The target was the ribonuclease P protein component from a Clostridiales bacterium.

Target sequence: MQQQYRIRKNGHFRFVYRRGKHASGKLIRLHYVKARRIQVGFSVSRQVGGAVTRNLVKRRLRESFRHLIPDVKGGHYVFTANPASALASYQELSNQMRALLSRVDALKGAP

Starting nanobody, numbered sequentially along the chain: DVQLVESGGGLVQPGGSLRLSCAASESIFSKKPMAWYRQGPGEQRELVAVIADEGTAEYADSVKGRFTISRDNAKNMVYLLMSNLRPEDTAVYYCNRGSSSPWGQGTQVTVSS

Computed backbone of the complex, before any changes:
């Protein structure tokens, strides 16, 4: 399971950043490239805080996306956390993640 | 207006346990991450543990596996269960939301053989 969602190569990250659609919010940014399989990467800026804080934010992003996997299209996703994410509620973080996914047309059709 | 009240500190022997409590006003607690910090003699205040509103927690390496942070959102309480205490854990312990002020008075933990 971990392997099927992991972006592994630096060239792959650069491809997503250069060729993908992107959207930004106050808490997080998203780059997305359509592809058959779901792959996701998470980046947390050192400006977010020390290691404890950055690890917290990364785990929260991972969990929020995990709950959205049934709702997203195939593709490569890179989420980048802004400093404001460290003080956000989970609901704020999840809401923004879903909004960014909608803005890049990464959500499957409405139920 | 806003209050943070830490309690549960005390004198304990190495290897012992303590449970710290923090009562916070709703405005501080308001679905934000909460953290425990400590400040030892002559040292700067350091982040020990943090817990997000939904319960995700992270710990400083020095306490990982020995301390457990938890929260009760209905009661606006944060807890730190400290086990296998060492003399190096001697400090005044403070709770706060992330790294923001204001700070409470803290609660003294002394681990002494």
């Amino acid at each position: 399971m971990q392997q099927q969602y992991r972006i592994r190569k630096n060239g792959h990250f650069r491809f997503v950043y250069r060729r993908g659609k992107h959207a930004s919010g106050k808490l997080i940014r998203l780059h997305y490239v359509k592809a058959r399989r779901i792959q996701v990467g998470f980046s947390v800026s050192r400006q977010v805080g020390g290691a404890v804080t950055r690890n917290l934010v990364k785990r929260r992003l991972r969990e929020s996306f995990r709950h959205l996997i049934p709702d997203v299209k195939g593709g490569h996703y890179v989420f980048t956390a802004n400093p404001a994410s460290a003080l956000a509620s989970y609901q704020e973080l999840s809401n923004q993640m879903r909004a960014l996914l909608s803005r890049v047309d990464a959500l499957k059709g409405a139920p | 207006d806003v209050q943070l009240v830490e309690s549960g500190g005390g004198l304990v022997q190495p290897g012992g346990s303590l449970r710290l409590s923090c009562a916070a006003s709703e405005s501080i607690f308001s679905k934000k991450p909460m953290a425990w910090y400590r400040q030892g003699p002559g040292e700067q205040r350091e982040l020990v543990a943090v817990i997000a509103d939904e319960g995700t927690a992270e710990y400083a390496d020095s306490v990982k596996g020995r301390f457990t942070i938890s929260r009760d959102n209905a009661k606006n309480m944060v807890y730190l269960l400290m086990s296998n205490l060492r003399p190096e854990d001697t400090a005044v312990y403070y709770c706060n939301r992330g790294s923001s002020s204001p700070w409470g008075q803290g609660t003294q933990v002394t681990v002494s053989s």

Every structure here, and every gain, loss or lack of change, was estimated by computation rather than measured.

## Mutant 1

Threonine in place of Asp53 and tryptophan in place of Glu54, both in the binder's CDR2, were predicted to destabilize the complex greatly. Both acids had formed salt bridges with target Arg60 and packed against target Tyr90. Asp53 also touched target Ser89 and hydrogen-bonded to the Tyr90 backbone. The mutant had no reliable pose, plausibly because Arg60 lost both charged partners at once.

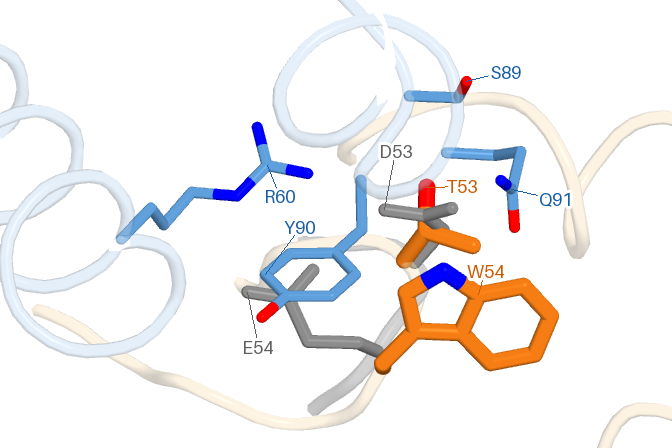
Thr53 and Trp54 overlaid on the earlier pose near target Arg60 and Tyr90, with old side chains gray, new ones orange and target residues blue. Each close-up shows one of several predicted models, with close polar atoms joined by dashes; some don't hold up in repeat predictions, and the text doesn't count them.

## Mutant 2

With valine in place of Pro33 in CDR1 and glycine in place of Ser100 in CDR3, the binder was superior by the score. Valine packed against target Leu87, as proline had, and position 100 made no lasting contact in either form. The salt bridge from binder Lys32 to target Glu92 disappeared. These contacts did not explain the gain, and neither edit could be credited alone. This mutant became the current lead.

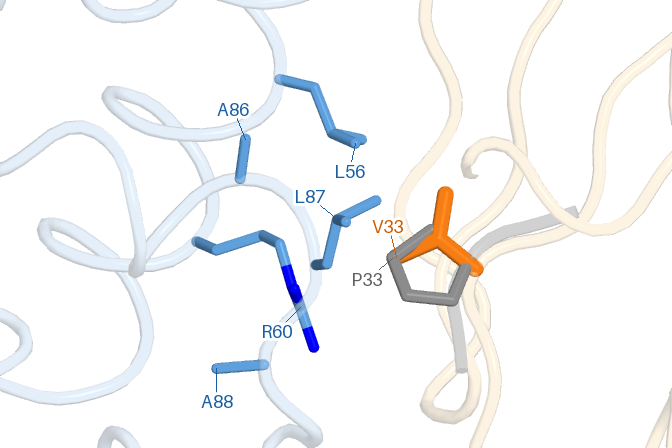
Valine in place of Pro33, with target Leu56 and Leu87.

## Mutant 3

Phenylalanine in place of Ser99, in CDR3, left the binder far inferior by the score. Serine had only grazed target Leu87. An aromatic ring might seem a natural partner for leucine, but no dependable pose emerged, perhaps because the rigid ring could not be accommodated.

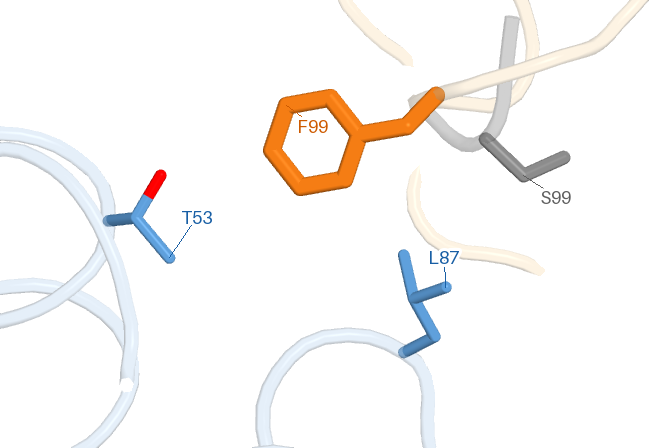
Phenylalanine in place of Ser99, overlaid on the earlier pose near target Thr53 and Leu87.

## Mutant 4

Glycine in place of Ala52, in CDR2, was predicted to destabilize the complex severely. Alanine had rested against target Arg60, and without it the binder could not be placed with confidence. Glycine removes a methyl group and loosens the backbone, either of which could have unsettled the loop carrying the two acids.

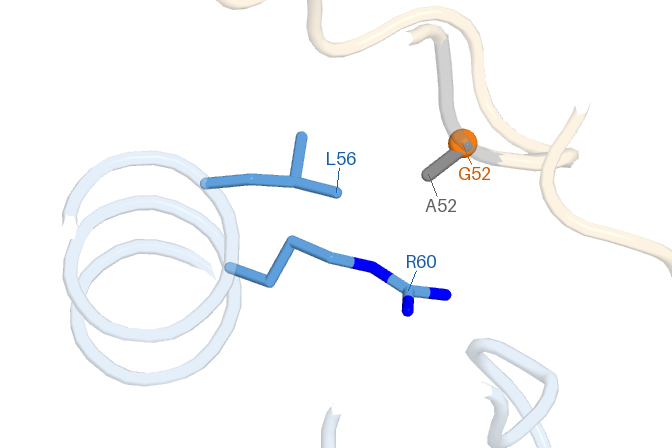
Glycine in place of Ala52, overlaid on the earlier pose near target Leu56 and Arg60.

## Mutant 5

Leucine in place of Gly98, in CDR3, was predicted to stabilize the complex. Glycine had scarcely reached target Leu87, whereas leucine packed against both Ala86 and Leu87. Covering this nonpolar patch of helix with a hydrophobic side chain probably accounted for the gain. The edit joined Val33 and Gly100 in the current lead.

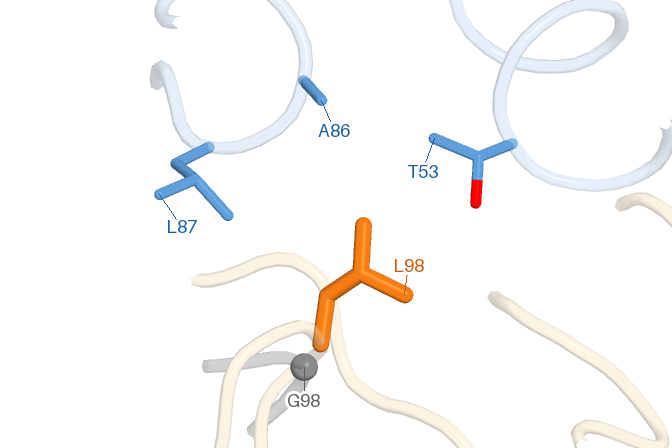
Leucine in place of Gly98, with target Ala86 and Leu87.

## Mutant 6

The binder with glutamine in place of Glu58, in CDR2, was inferior by the score, and by a wide margin. Glutamate had packed against target Asn55, Leu56 and Arg59 and formed a salt bridge with that arginine. Glutamine kept the first two contacts but lost Arg59, while binder Glu54 stopped packing against target Arg60. Because glutamine is nearly the same shape as glutamate, the missing charge was the likely cause.

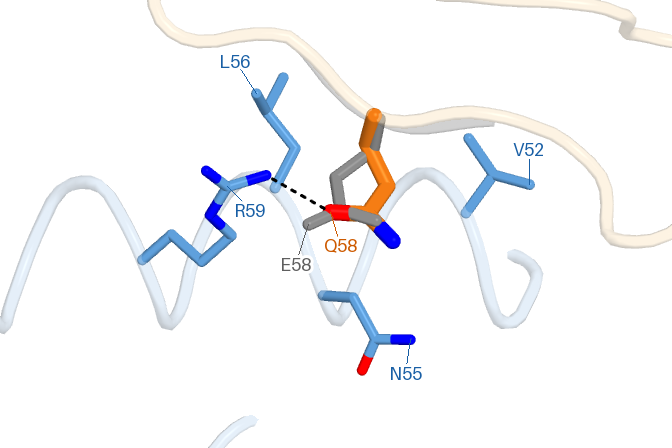
Glutamine in place of Glu58, with target Asn55, Leu56 and Arg59.

## Mutant 7

Glutamine in place of Val33, together with lysine in place of Ser99, was predicted to destabilize the complex sharply. In the current lead, Val33 now lay against target Leu56, while Ser99 brushed Leu87. The mutant gave no trustworthy pose. A polar amide may have suited Leu56 poorly, but the two edits could not be separated.

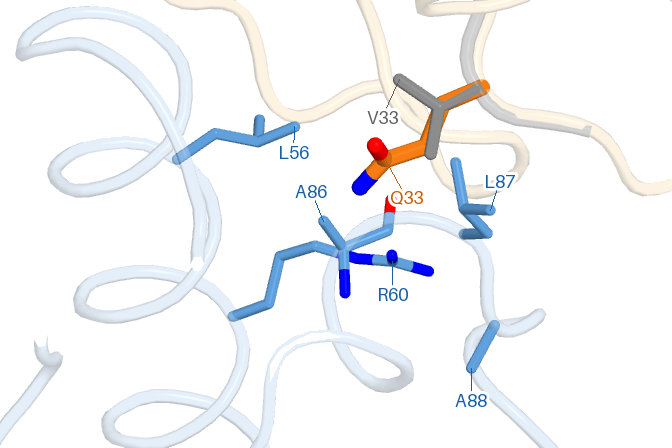
Glutamine in place of Val33, overlaid on the earlier pose near target Leu56 and Leu87.

## Mutant 8

Tryptophan in place of Glu58 made the binder much inferior by the score. No reliable pose remained to show what replaced the contacts with target Asn55, Leu56 and Arg59. Tryptophan can stack against arginine, but here its large neutral ring apparently could not stand in for a salt bridge.

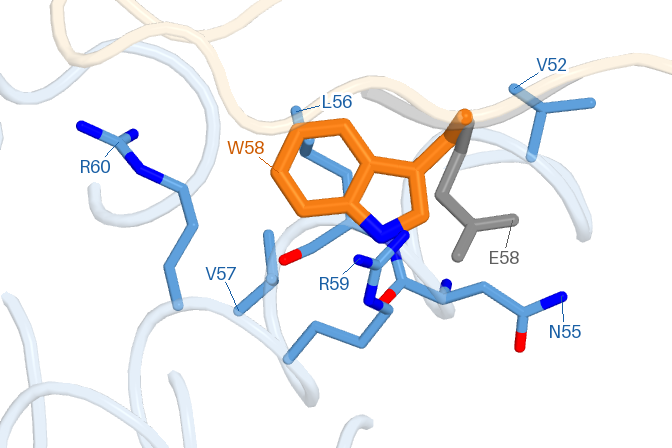
Tryptophan in place of Glu58, overlaid on the earlier pose near target Asn55, Leu56 and Arg59.

## Mutant 9

Leucine in place of Val50, in CDR2, was predicted to destabilize the complex. Valine had packed against target Val52 and Leu56, and leucine kept both while also reaching target Thr53. An added contact was therefore no guarantee of improvement. The longer side chain may have crowded a spot that valine already filled.

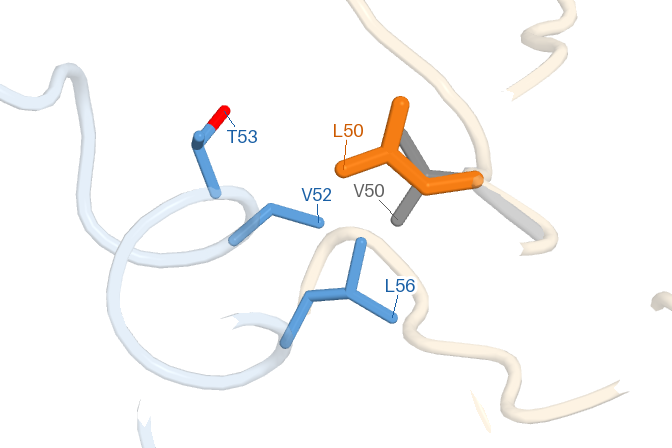
Leucine in place of Val50, with target Val52, Thr53 and Leu56.

## Mutant 10

Combining lysine in place of Val33 with tryptophan in place of Glu58 gave a binder far inferior by the score. Its pose was uncertain, and it lacked both the valine on target Leu56 and the acid on target Arg59. Trp58 alone had already caused a large loss, so this mutant said little about Lys33.

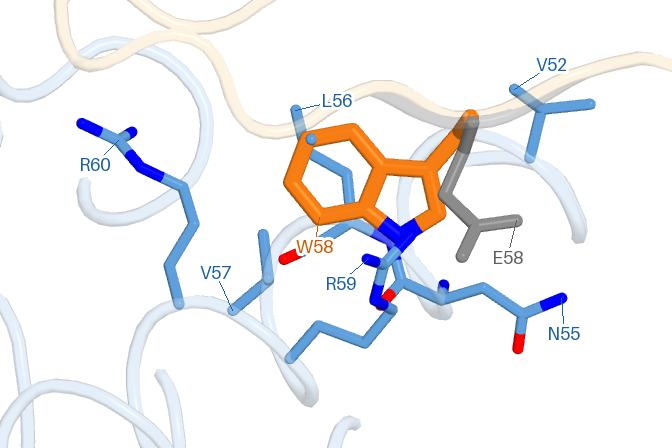
Tryptophan in place of Glu58, overlaid on the earlier pose near target Leu56 and Arg59.

## Mutant 11

Tyrosine in place of Asp53 and tryptophan in place of Tyr59, both in CDR2, were predicted to destabilize the complex heavily. Asp53 had engaged target Arg60, Ser89 and the Tyr90 backbone, whereas binder Tyr59 only skimmed target Val52. No convincing pose was found. Losing the well-connected aspartate seemed the likelier cause, though neither edit was tried alone.

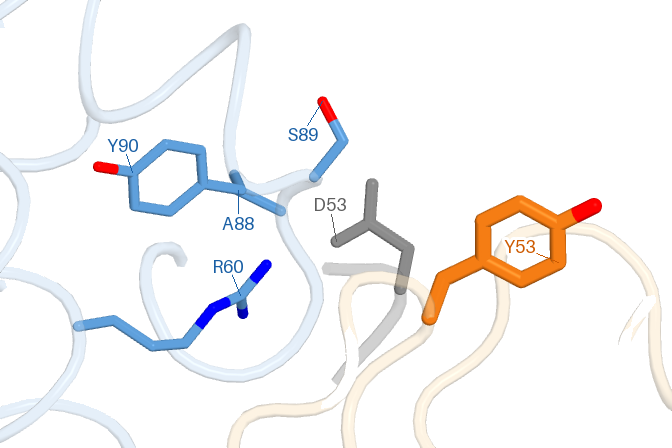
Tyrosine in place of Asp53, with target Arg60, Ser89 and Tyr90.

## Mutant 12

With tyrosine in place of Glu54, the binder was inferior by the score. The ring kept the contact with target Tyr90, and binder Asp53 gained packing there, but position 54 lost both its salt bridge and its packing with target Arg60. Aromatic contact apparently did not repay the lost charge pair, although the surviving aspartate may have limited the damage.

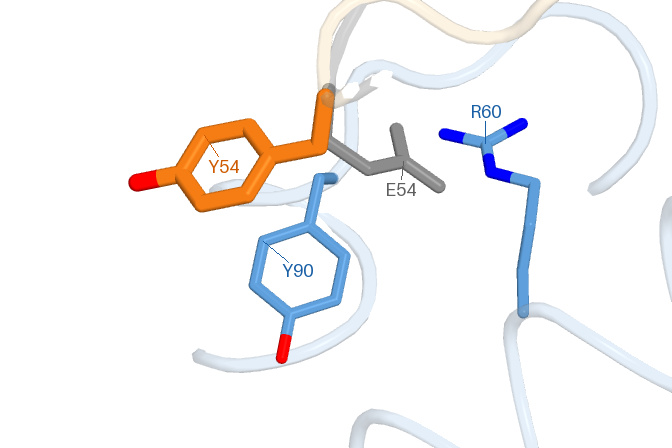
Tyrosine in place of Glu54, with target Arg60 and Tyr90.

## Mutant 13

A large destabilization was predicted for asparagine in place of Glu58. Shorter than glutamate and uncharged, asparagine could not form the salt bridge with target Arg59, and the pose became unreliable. As with glutamine, polarity alone seemed insufficient.

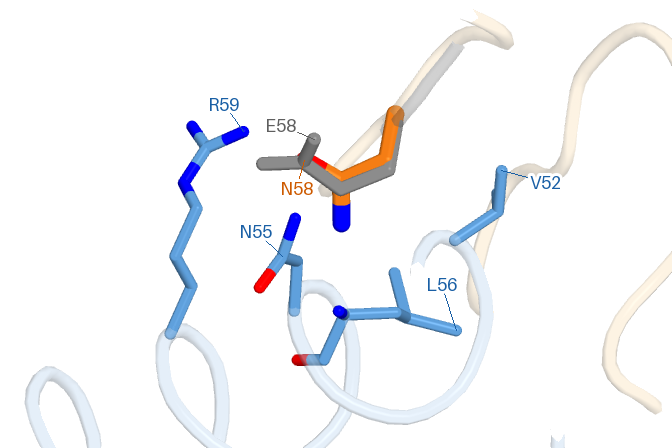
Asparagine in place of Glu58, overlaid on the earlier pose near target Asn55, Leu56 and Arg59.

## Mutant 14

The mutant carrying tyrosine in place of Ala52 and methionine in place of Glu54 was greatly inferior by the score. Both original residues had contacted target Arg60, and the new pair yielded no credible pose. A bulky ring where a methyl had fitted, the loss of an acid, or both could have been responsible.

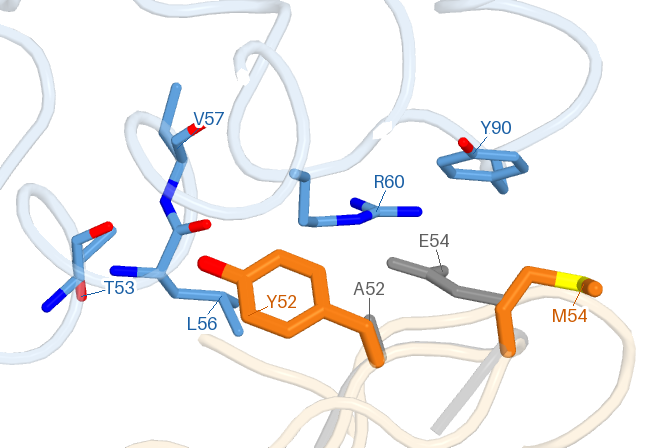
Tyr52 and Met54 overlaid on the earlier pose near target Leu56, Arg60 and Tyr90.

## Mutant 15

Tyrosine in place of Leu98 was predicted to stabilize the complex. It retained leucine's packing against target Ala86 and Leu87, and added both packing and a hydrogen bond with target Thr53. A nonpolar ring tipped with a hydroxyl seemed well suited to spanning the hydrophobic patch and the polar threonine. Tyr98 was carried into the current lead.

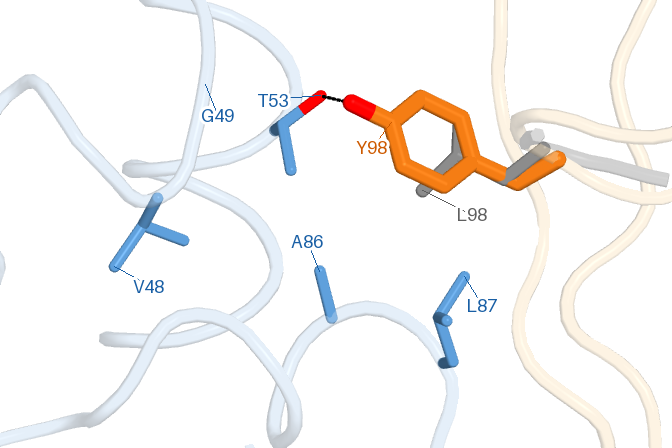
Tyrosine in place of Leu98, with target Thr53, Ala86 and Leu87.

## Mutant 16

Threonine in place of Tyr98 and lysine in place of Ser99 left the score essentially unchanged. Threonine lost target Thr53 and only grazed Ala86 and Leu87, but lysine packed against Leu87, which serine had hardly touched. Its long, flexible hydrocarbon stem may have made up for the missing ring. The current lead kept Tyr98 and Ser99.

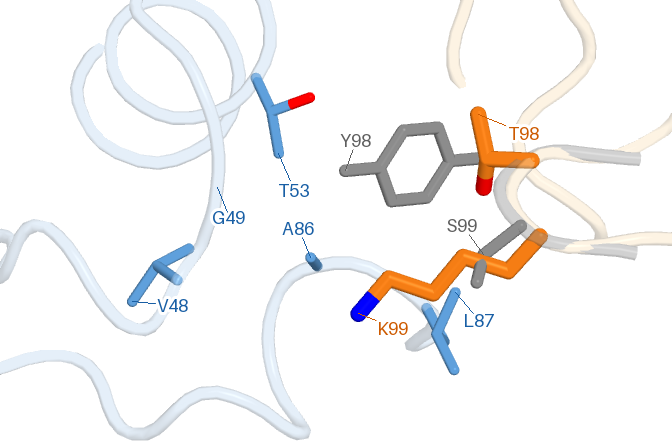
Thr98 and Lys99 in place of tyrosine and serine, with target Thr53, Ala86 and Leu87.

## Mutant 17

Methionine in place of Glu54, paired with arginine in place of Tyr98, was predicted to destabilize the complex strongly. Methionine lay against target Leu56 and Val57 instead of Arg60 and Tyr90, and arginine kept only a faint contact with target Leu87. Binder Val33 also lost target Leu56. Together these changes suggested that the binder had shifted after two anchors were removed.

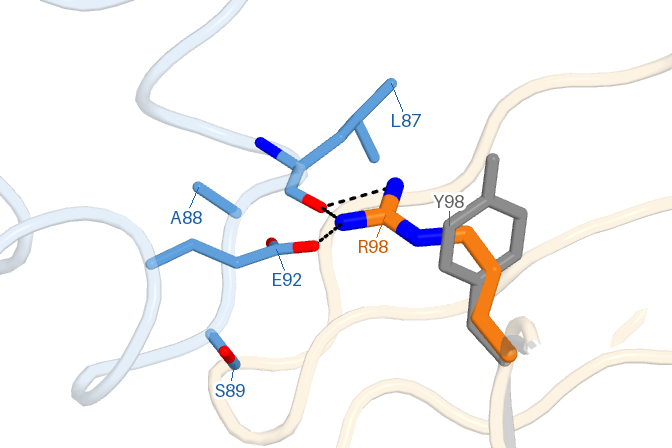
Arginine in place of Tyr98 near target Leu87 and Glu92, with the old binder overlaid on the new pose.

## Mutant 18

Serine in place of Asp53 and aspartate in place of Glu58 produced a binder far inferior by the score. It could not be positioned reliably. Serine removed one charged partner of target Arg60, while aspartate kept the charge facing target Arg59 but shortened its reach. The paired edits left open whether aspartate alone would serve at 58.

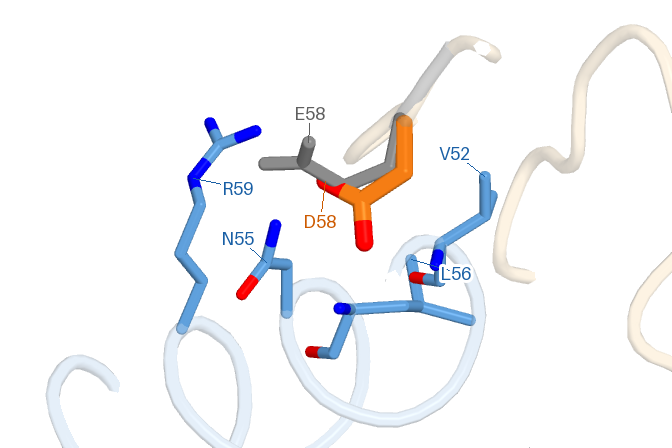
Aspartate in place of Glu58, overlaid on the earlier pose near target Asn55, Leu56 and Arg59.

## Mutant 19

For methionine in place of Glu54 with glutamine in place of Tyr98, the prediction was a severe destabilization. The edits removed a salt bridge to target Arg60 and the ring spanning target Thr53, Ala86 and Leu87, and no dependable pose remained. Every mutant containing Met54 had fared badly, but each also carried another edit.

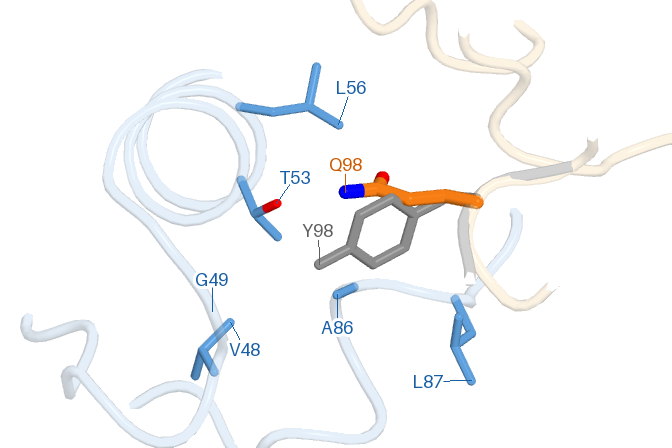
Glutamine in place of Tyr98, overlaid on the earlier pose near target Thr53, Ala86 and Leu87.

## The overall lead

The best design was mutant 15, which differed from the start by Val33, Tyr98 and Gly100. It was far superior to the starting nanobody by the score, and its interface was predicted with confidence.

Final sequence: DVQLVESGGGLVQPGGSLRLSCAASESIFSKKVMAWYRQGPGEQRELVAVIADEGTAEYADSVKGRFTISRDNAKNMVYLLMSNLRPEDTAVYYCNRYSGSPWGQGTQVTVSS

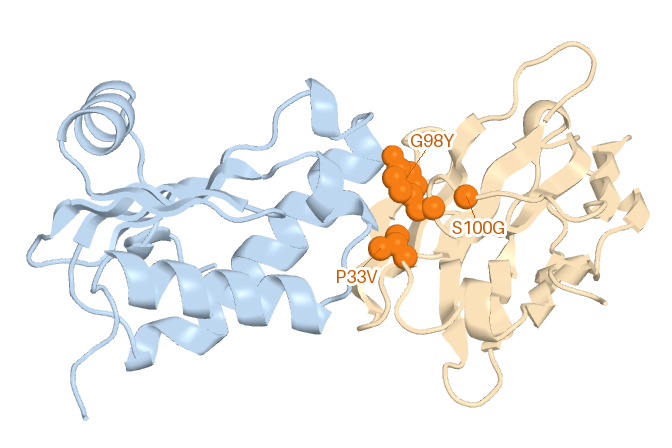
The final complex, with the target pale blue, the binder pale orange and the side chains that differ from the start as orange spheres.

## What the target wants

The predictions favored an acidic CDR2 facing the target's two helical arginines, with binder Glu58 paired to Arg59 and binder Asp53 and Glu54 paired to Arg60. Glu58 had the clearest support, since every neutral replacement was very costly. Replacing Glu54 alone with tyrosine cost less, and Asp53 was changed only alongside other edits. Binder Thr56 packed against both arginines and the Ala57 backbone hydrogen-bonded to target Arg59, though neither was varied.

Around these charges, the predictions favored closely fitting nonpolar side chains: binder Ala52 against target Arg60, Val33 and Val50 against target Leu56, and Val50 with the untested framework Leu47 against target Val52. At binder position 98, they favored covering target Ala86 and Leu87, best done among single edits by a tyrosine that also hydrogen-bonded to target Thr53. Thr98 with Lys99 was a comparable alternative.

The changes to avoid, by these predictions, were neutralizing the CDR2 acids, trimming Ala52 to glycine, enlarging Val50 to leucine and putting phenylalanine at 99.